# Mutations in a minibinder against a bacterial DUF1569 domain-containing protein

The starting design is a helical, 94-residue minibinder that lies against a largely hydrophobic surface of a bacterial DUF1569 domain-containing protein. All structures and binding effects described here are inferred by computation, not observed in experiments.

Target sequence: MATLLDAASIEEIQARMQRLQPDAPALWGRMSASQMVCHLIDAFRIPLGEEPVTVRWTPLRICPLRWLLVYMLPWPKGKLPTTPEFQRTQPTTWAADQVAWRAALERFVERGRKGGPFGPHPAFGALSTREWGRLAYLHCDHHLRQFGV

Starting binder sequence: DFEKLLDKKLKKYSKEDKEKFKKKMQKKIKELIKEYPEMKEELKEQKKMTDENGEEFFQLALLLISGGYADEEFVKNFVYAFAILHKNAEELLK

Predicted starting complex, target first:
Amino acid sequence: MATLLDAASIEEIQARMQRLQPDAPALWGRMSASQMVCHLIDAFRIPLGEEPVTVRWTPLRICPLRWLLVYMLPWPKGKLPTTPEFQRTQPTTWAADQVAWRAALERFVERGRKGGPFGPHPAFGALSTREWGRLAYLHCDHHLRQFGV
Amino acid sequence: DFEKLLDKKLKKYSKEDKEKFKKKMQKKIKELIKEYPEMKEELKEQKKMTDENGEEFFQLALLLISGGYADEEFVKNFVYAFAILHKNAEELLK
């Protein structure tokens, strides 16, 4: 099962991100490629505790929906809600944003391989290190697919 | 009332579609437990919580999903997965 704590999955996601062009159109939703890169930077900053997180009551916390989304079910296109925590990093330049994304990924992987700790997800609540690694892969994969990579 | 709601949702789908999904989920669960043996206890907890509180959680999840969080394909997959997890719902997949 793919997880962003596994070397093969990390290399896969990095290779896909490298193929992404700054002018690539989204296949669904309204996000630009630059906004998507920054969205994924925030997705790493959240568990790393590098920004404030407010945990909300959402349907994503309900048993068994959370467990099913983390492990079993494909994610719906463009329908999952986002929160302000995922929209804090704003685009700068493509080159700088790509460097920032890779650095955030490396910080996430380093901490995850030490067993955490990771902070809570704004919508899912508290997650284990294994759940975070799985979710980070699914989140990167979802948005890379959104842009055809 | 909950079991009637679940049955009504499942009637929309063919027996072939239900069986295909059931086999796919059982295979995924086997692979998950093989890779992560501790997942066997997590699955037991998911089944227990689904059995104890399932109607309330199922109705609330469906309400929030139909409120714009998911498409019809996801709703189908969720309904099937829920039915596999719930002890009284297994018969509805036959």

Binder helix 2 rests on target M1, W67, Y71 and M72. Helix 3 runs past target W67, C63, I62 and P59, reaches P81, and forms salt bridges with target R130. Helix 4 covers target P64, L65, L68, L69, L73 and P76. Mutations always refer to the binder, and each design is compared with the parent sequence, the best design up to that point.

Design 1. F74L changes a helix 4 phenylalanine that contacts target L69, L73 and P76. In this variant, predicted recognition of the target is far poorer than in the parent sequence. No reliable binding pose emerges. Leucine is still hydrophobic, but it probably lacks the reach and flat surface needed to span these three residues.

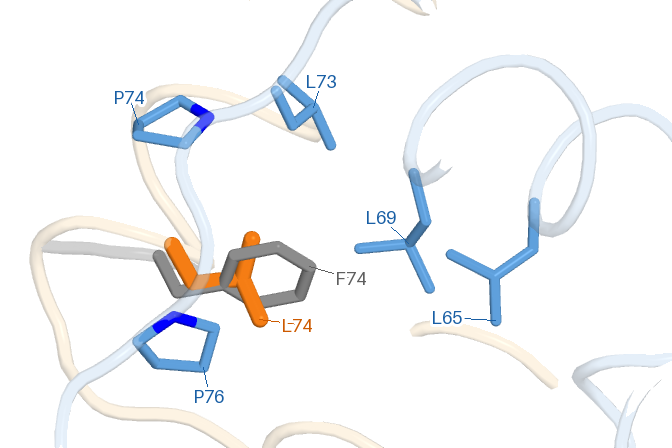
F74L near target L69, L73 and P76, with the old side chain in gray, the new one in orange and target residues in blue. Here and below, any dashes link polar atoms that lie close in one sampled model; the text goes by what most predictions agree on, which may be fewer bonds.

Design 2. L32V shortens a helix 2 leucine that lies against target M1, W67 and Y71. The variant is predicted to bind much less tightly than the parent sequence, and its position on the target is uncertain. Valine branches next to the backbone and is less favorable in a helix, so both fit and helix stability may suffer.

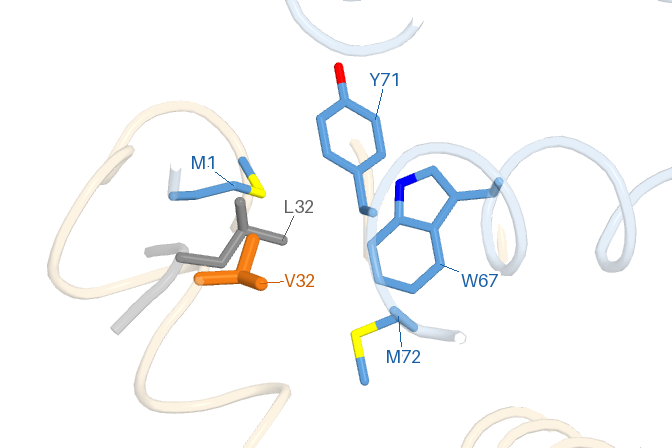
L32V beside target M1, W67, Y71 and M72.

Design 3. F74L is combined with F78Y in helix 4, where F74 contacts target L69, L73 and P76, and F78 contacts target L65 and L68. This form is expected to grip the target far less tightly. It has no dependable pose. F74L causes a large loss alone, so the effect of adding a hydroxyl at position 78 cannot be judged.

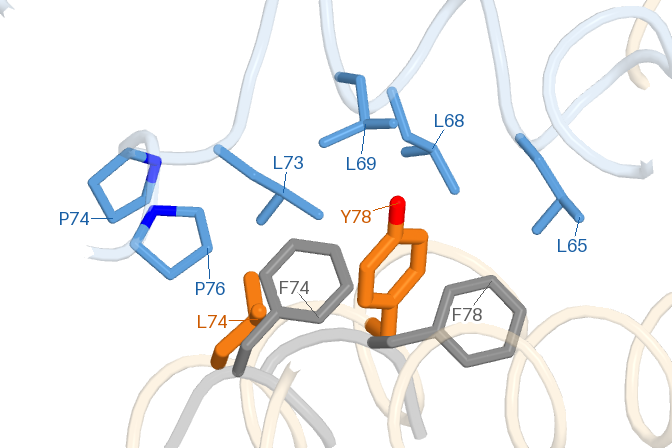
F74L and F78Y among target L65, L68, L69, L73 and P76.

Design 4. A61K replaces a helix 3 alanine that has no consistent contact with the target. With this mutation, modelled binding is much poorer, and the complex is not placed with confidence. The contacts do not explain the loss, although a long, charged side chain might crowd its neighbors.

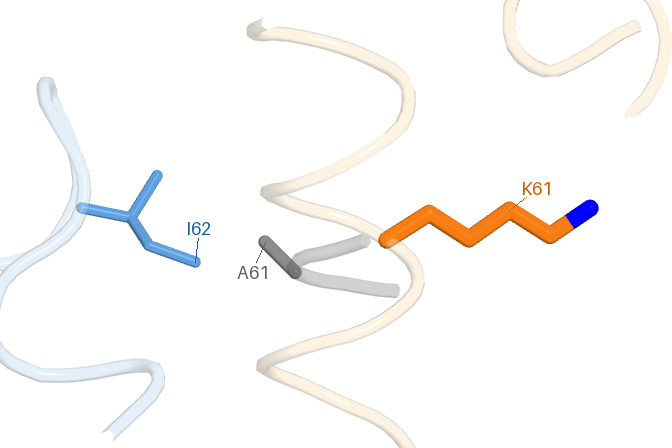
A61K near target I62, with the variant laid onto the parent's pose.

Design 5. F21K in helix 2 accompanies N77F in helix 4. F21 only grazes target L73, and N77 grazes target L73 and P74. Predicted recognition falls far below that of the parent sequence, with no clear pose. Such light contacts explain little. Either mutation could disturb the binder's own packing.

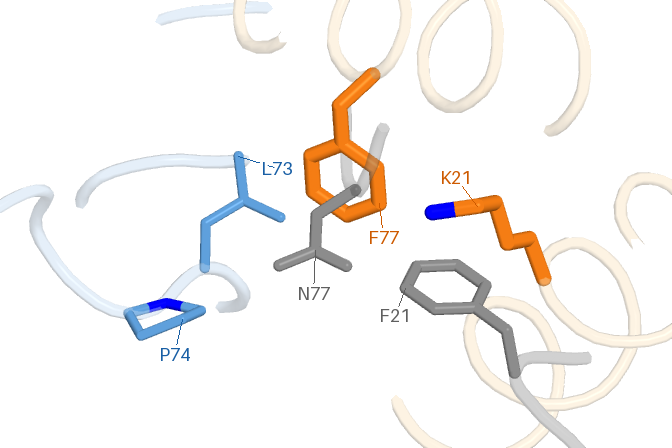
N77F and F21K beside target L73 and P74.

Design 6. M25Q alters a helix 2 contact with target M72, while E38D shortens a helix 3 residue that rests against target R130 and forms a salt bridge with it. The variant is predicted to bind about as tightly as the parent sequence, which is retained. Q25 still meets target M72, and D38 keeps the salt bridge without the packing. Binder E42 gains a hydrogen bond to target W67 and N77 settles against target P74, while A81 leaves target L68. Preserving similar length at position 25 and negative charge at 38 may be sufficient.

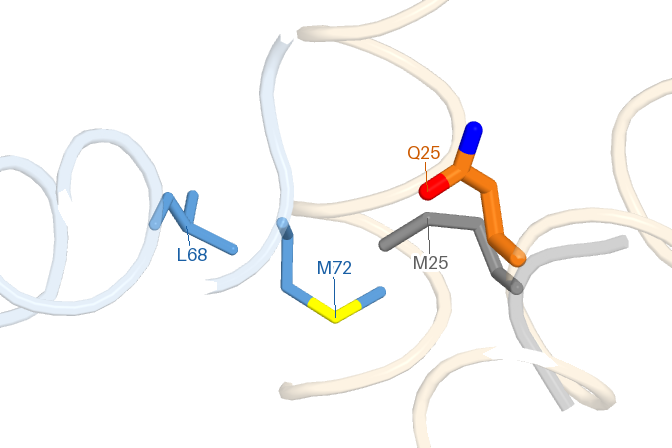
M25Q beside target L68 and M72.

Design 7. L85P replaces a helix 4 leucine that covers target P64 and L68. This form is expected to hold the target much more weakly, and no convincing pose is found. Proline offers less hydrophobic reach and cannot donate a backbone hydrogen bond, so it probably distorts the helix as well.

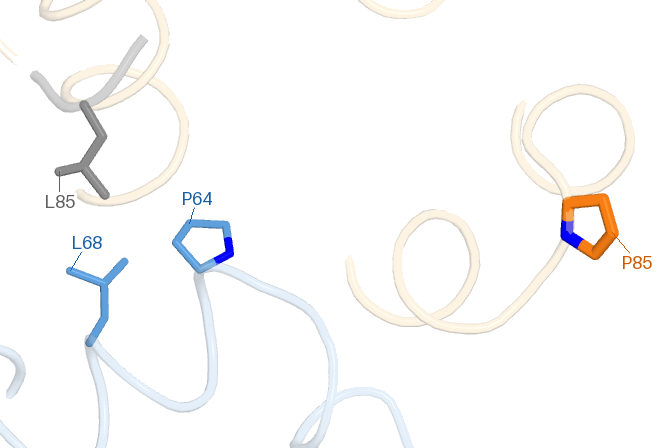
L85P near target P64 and L68, with the variant laid onto the parent's pose.

Design 8. M39Q and Y69F both lie in helix 3, where M39 contacts target W67 and Y71, and Y69 contacts target P81. With both mutations, computed binding is better, and this design becomes the parent sequence. Q39 forms a hydrogen bond with target W67, and F69 nestles against target P76, L80 and P81. Binder K28, I29 and Q46 gain contacts with target M1, W67 and P64, respectively, while E42 loses its salt bridge to target R130. An amide can pair with the tryptophan NH, and a ring without a hydroxyl suits a nonpolar loop, so either mutation could contribute.

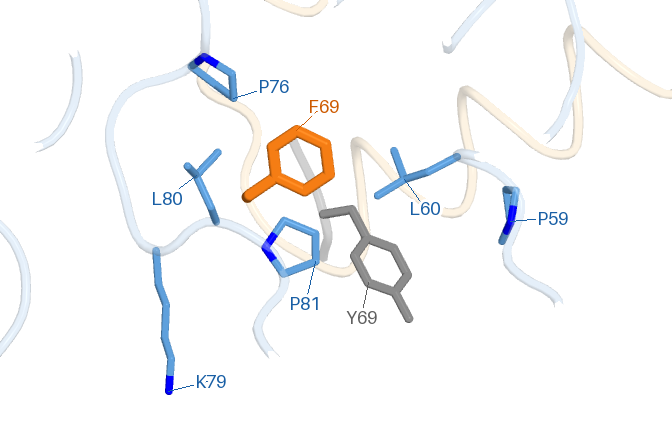
Y69F beside target P76, K79, L80 and P81.

Design 9. F69L replaces the new phenylalanine that contacts target P76, L80 and P81. Predicted recognition is about equal to that of the parent sequence, so F69 stays. L69 keeps target L80 and P81 but no longer reaches P76. This position appears to accept a nonpolar side chain with or without a ring.

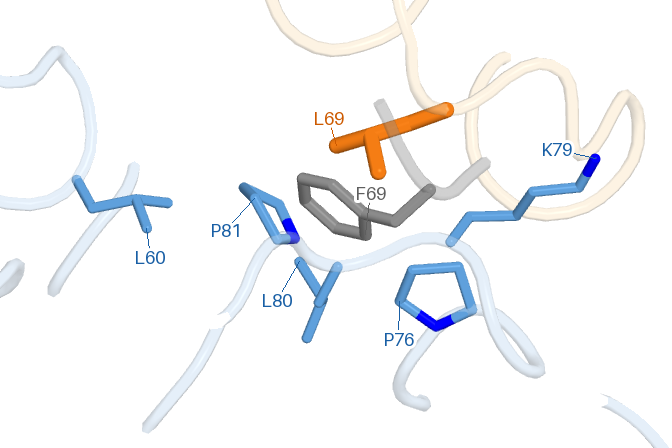
F69L beside target P76, K79, L80 and P81.

Design 10. F21L and L85T change residues that contact target L73 and target P64 and L68, respectively. The variant is predicted to bind far less tightly than the parent sequence and lacks a reliable pose. Threonine is smaller and more polar than leucine, and may cover this hydrophobic patch poorly. Both positions have now changed in two unfavorable designs, but F21L and L85T are not separated here.

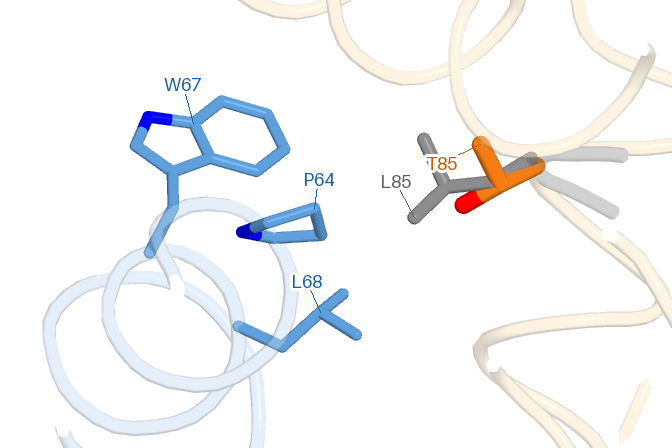
L85T beside target P64, W67 and L68.

Design 11. L43F and G68E alter helix 3, where L43 lies against target W67 and G68 only brushes target K79. This form is expected to grip the target more tightly, and both mutations enter the parent sequence. F43 keeps the contact with target W67, and E68 lightly touches target K79 and P81. Binder F57 gains target C63 and P64, while F78 loses target L68 and L73. A broader ring against the tryptophan may help, as may replacing flexible glycine within a helix. Their individual shares are unknown.

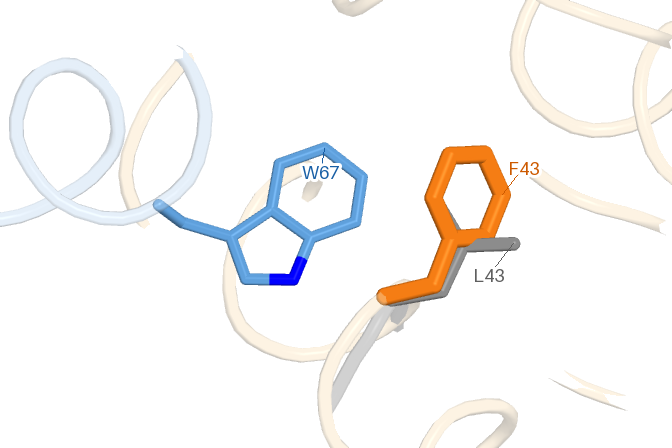
L43F beside target W67.

Design 12. E38Y and Q46I replace two helix 3 residues. E38 forms a salt bridge with target R130, and Q46 contacts target C63, P64 and W67. With these mutations, modelled binding is much poorer and the pose is uncertain. Tyrosine cannot supply the negative charge, and isoleucine is shorter and more branched than glutamine. Either could account for the loss.

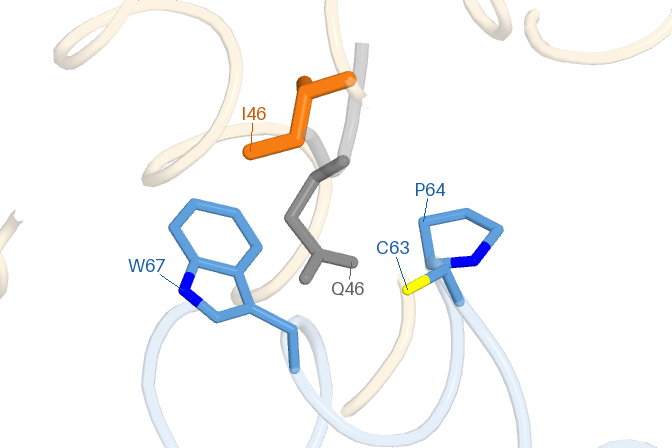
Q46I near target C63, P64 and W67, with the variant laid onto the parent's pose.

Design 13. Q46N shortens the side chain facing target C63, P64 and W67 by one methylene group. Predicted recognition is far poorer than in the parent sequence, with no dependable pose. Because the amide is preserved, glutamine's reach or its greater preference for helices probably matters.

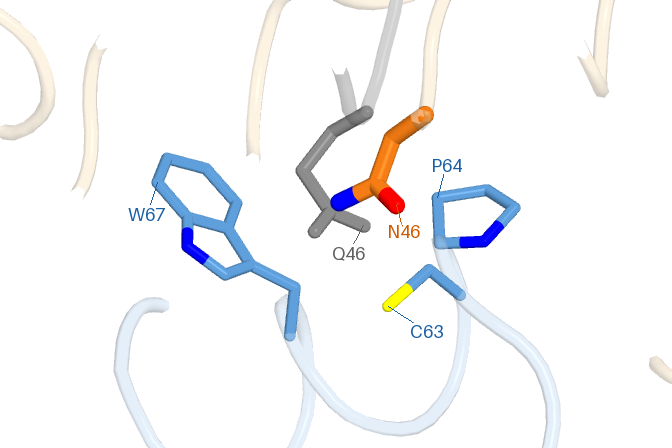
Q46N beside target C63, P64 and W67.

Design 14. F43L restores the original leucine against target W67, and Q46M replaces the glutamine that contacts target C63, P64 and W67. The variant is predicted to bind much less tightly than the parent sequence and cannot be positioned confidently. Earlier parents tolerate L43, which casts suspicion on Q46M without isolating it. Methionine has similar length but no amide, so position 46 may need both reach and polarity.

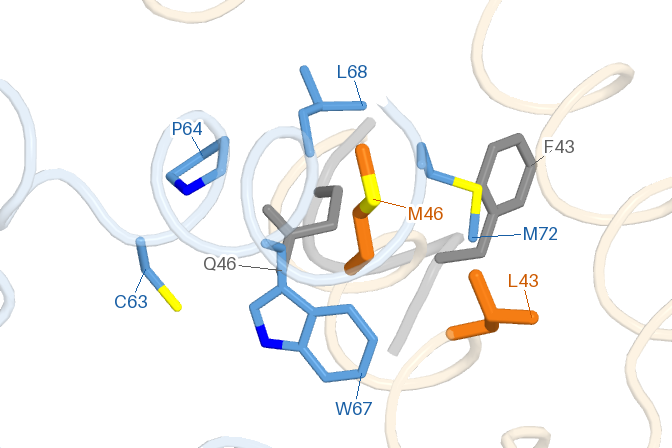
Q46M and F43L near target C63, P64 and W67.

Design 15. L32F enlarges a residue that now contacts target M1 and Y71, and F43Y adds a hydroxyl to the ring against target W67. This form is expected to grip the target far more weakly. F32 reaches target M1, W67, Y71 and M72, and Y43 stays on target W67. Binder F69 and F78 gain target K79 and L68, respectively, but F21, K28 and I29 lose target L73, M1 and W67. The added bulk may displace helix 2, though neither mutation is tested alone.

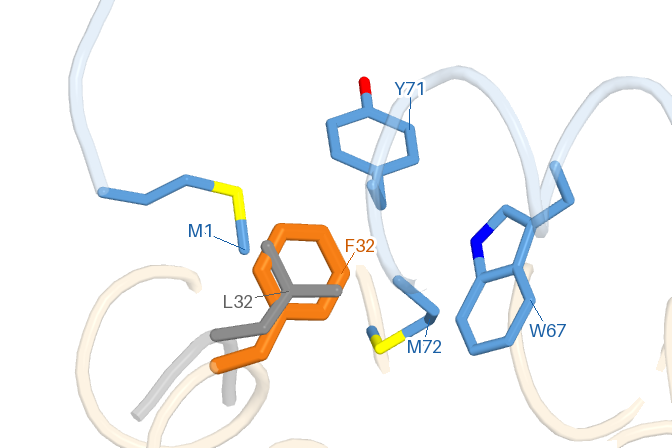
L32F beside target M1, W67, Y71 and M72.

Design 16. L32I changes the residue against target M1 and Y71, and F78M removes a ring that contacts target L65. With both mutations, computed binding is much poorer. I32 touches target M1, W67 and Y71, whereas M78 only skims target L73. Binder Y36, Q39 and F82 gain contacts, while K28 loses target M1 and F69 loses target L80. Losing the ring may be costly, or isoleucine's early branch may fit poorly, as suggested for valine.

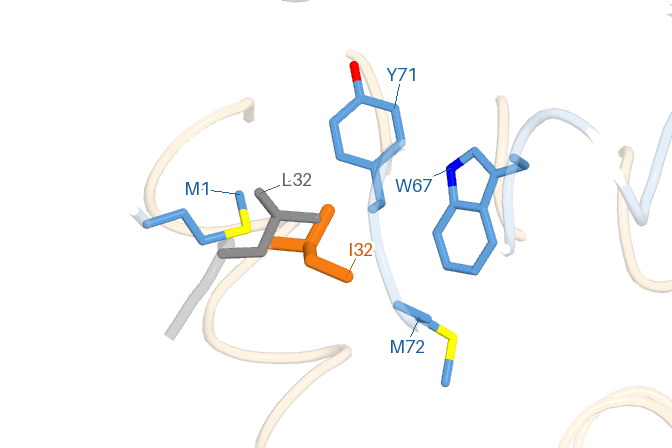
L32I beside target M1, W67, Y71 and M72.

Design 17. L64Y replaces a helix 3 leucine that contacts target P59. Predicted recognition is greatly improved, and this design becomes the parent sequence. Y64 spreads across target T58, P59 and L60. Binder F78 regains target L73, although F21 loses target L73, L85 loses target L68, and D71 loses a hydrogen bond to the backbone of target K77. The larger ring probably covers surface that leucine leaves exposed, and aromatic rings often pack well against proline.

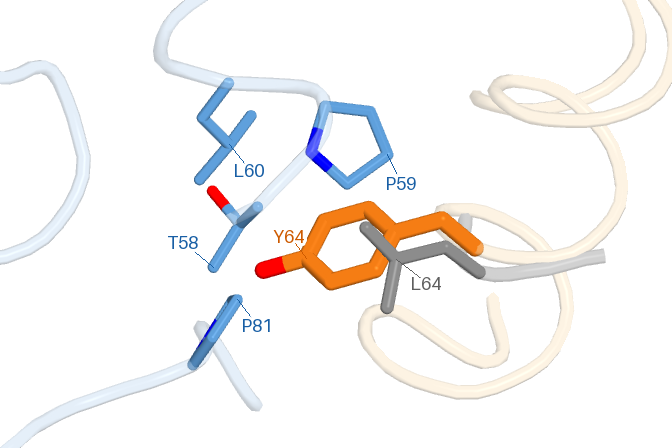
L64Y beside target T58, P59 and L60.

Design 18. E31P changes a helix 2 residue that grazes target M1, and E68D shortens one that now rests on target P81. The variant is predicted to bind far less tightly than the parent sequence. P31 has no consistent target contact, while D68 stays on target P81. The salt bridge to target R130 shifts from binder E38 to E35, L32 loses target M1, and K28 gains a hydrogen bond to the backbone of target Y71. These shifts suggest that proline distorts helix 2, but E68D may also contribute.

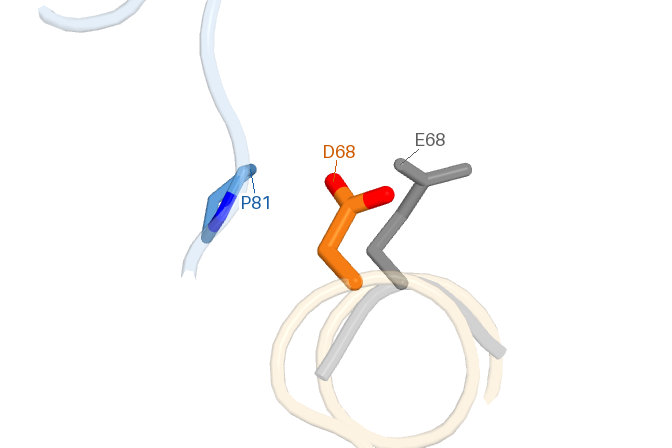
E68D beside target P81.

The best design overall is design 17, which carries M39Q, L43F, L64Y, G68E and Y69F. It is predicted to bind far better than the starting design, with a confidently modelled interface.

Final binder sequence: DFEKLLDKKLKKYSKEDKEKFKKKMQKKIKELIKEYPEQKEEFKEQKKMTDENGEEFFQLALLYISGEFADEEFVKNFVYAFAILHKNAEELLK

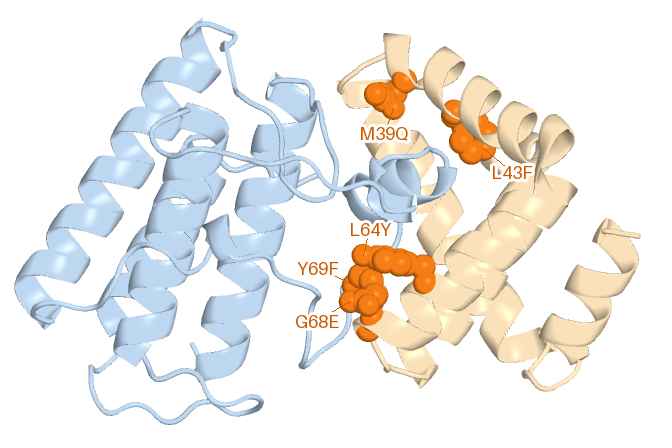
The final complex, with the target in pale blue, the binder in pale orange and side chains that differ from the start as orange spheres.

For this target, the predictions favor broad hydrophobic coverage with a few well-placed polar groups. The clearest preferences, from single mutations, are binder Y64 over target T58, P59 and L60, F74 against target L69, L73 and P76, L32 against target M1 and Y71, and Q46 beside target C63, P64 and W67. Around target W67, the best design also supplies a hydrogen-bonding amide at position 39 and a ring at 43, although each is introduced with another mutation, as is E68. Position 69 accepts phenylalanine or leucine against target L80 and P81, and position 38 accepts either acidic residue opposite target R130. Large nonpolar residues at 21, 78 and 85 are worth retaining, on less direct evidence.

The predictions disfavor shortening the side chains at 32, 46 and 74, placing lysine at 61, and introducing proline into the contacting helices. Added bulk needs to suit its site, since the large predicted gain at position 64 is not matched by enlarging 32 and 43 together.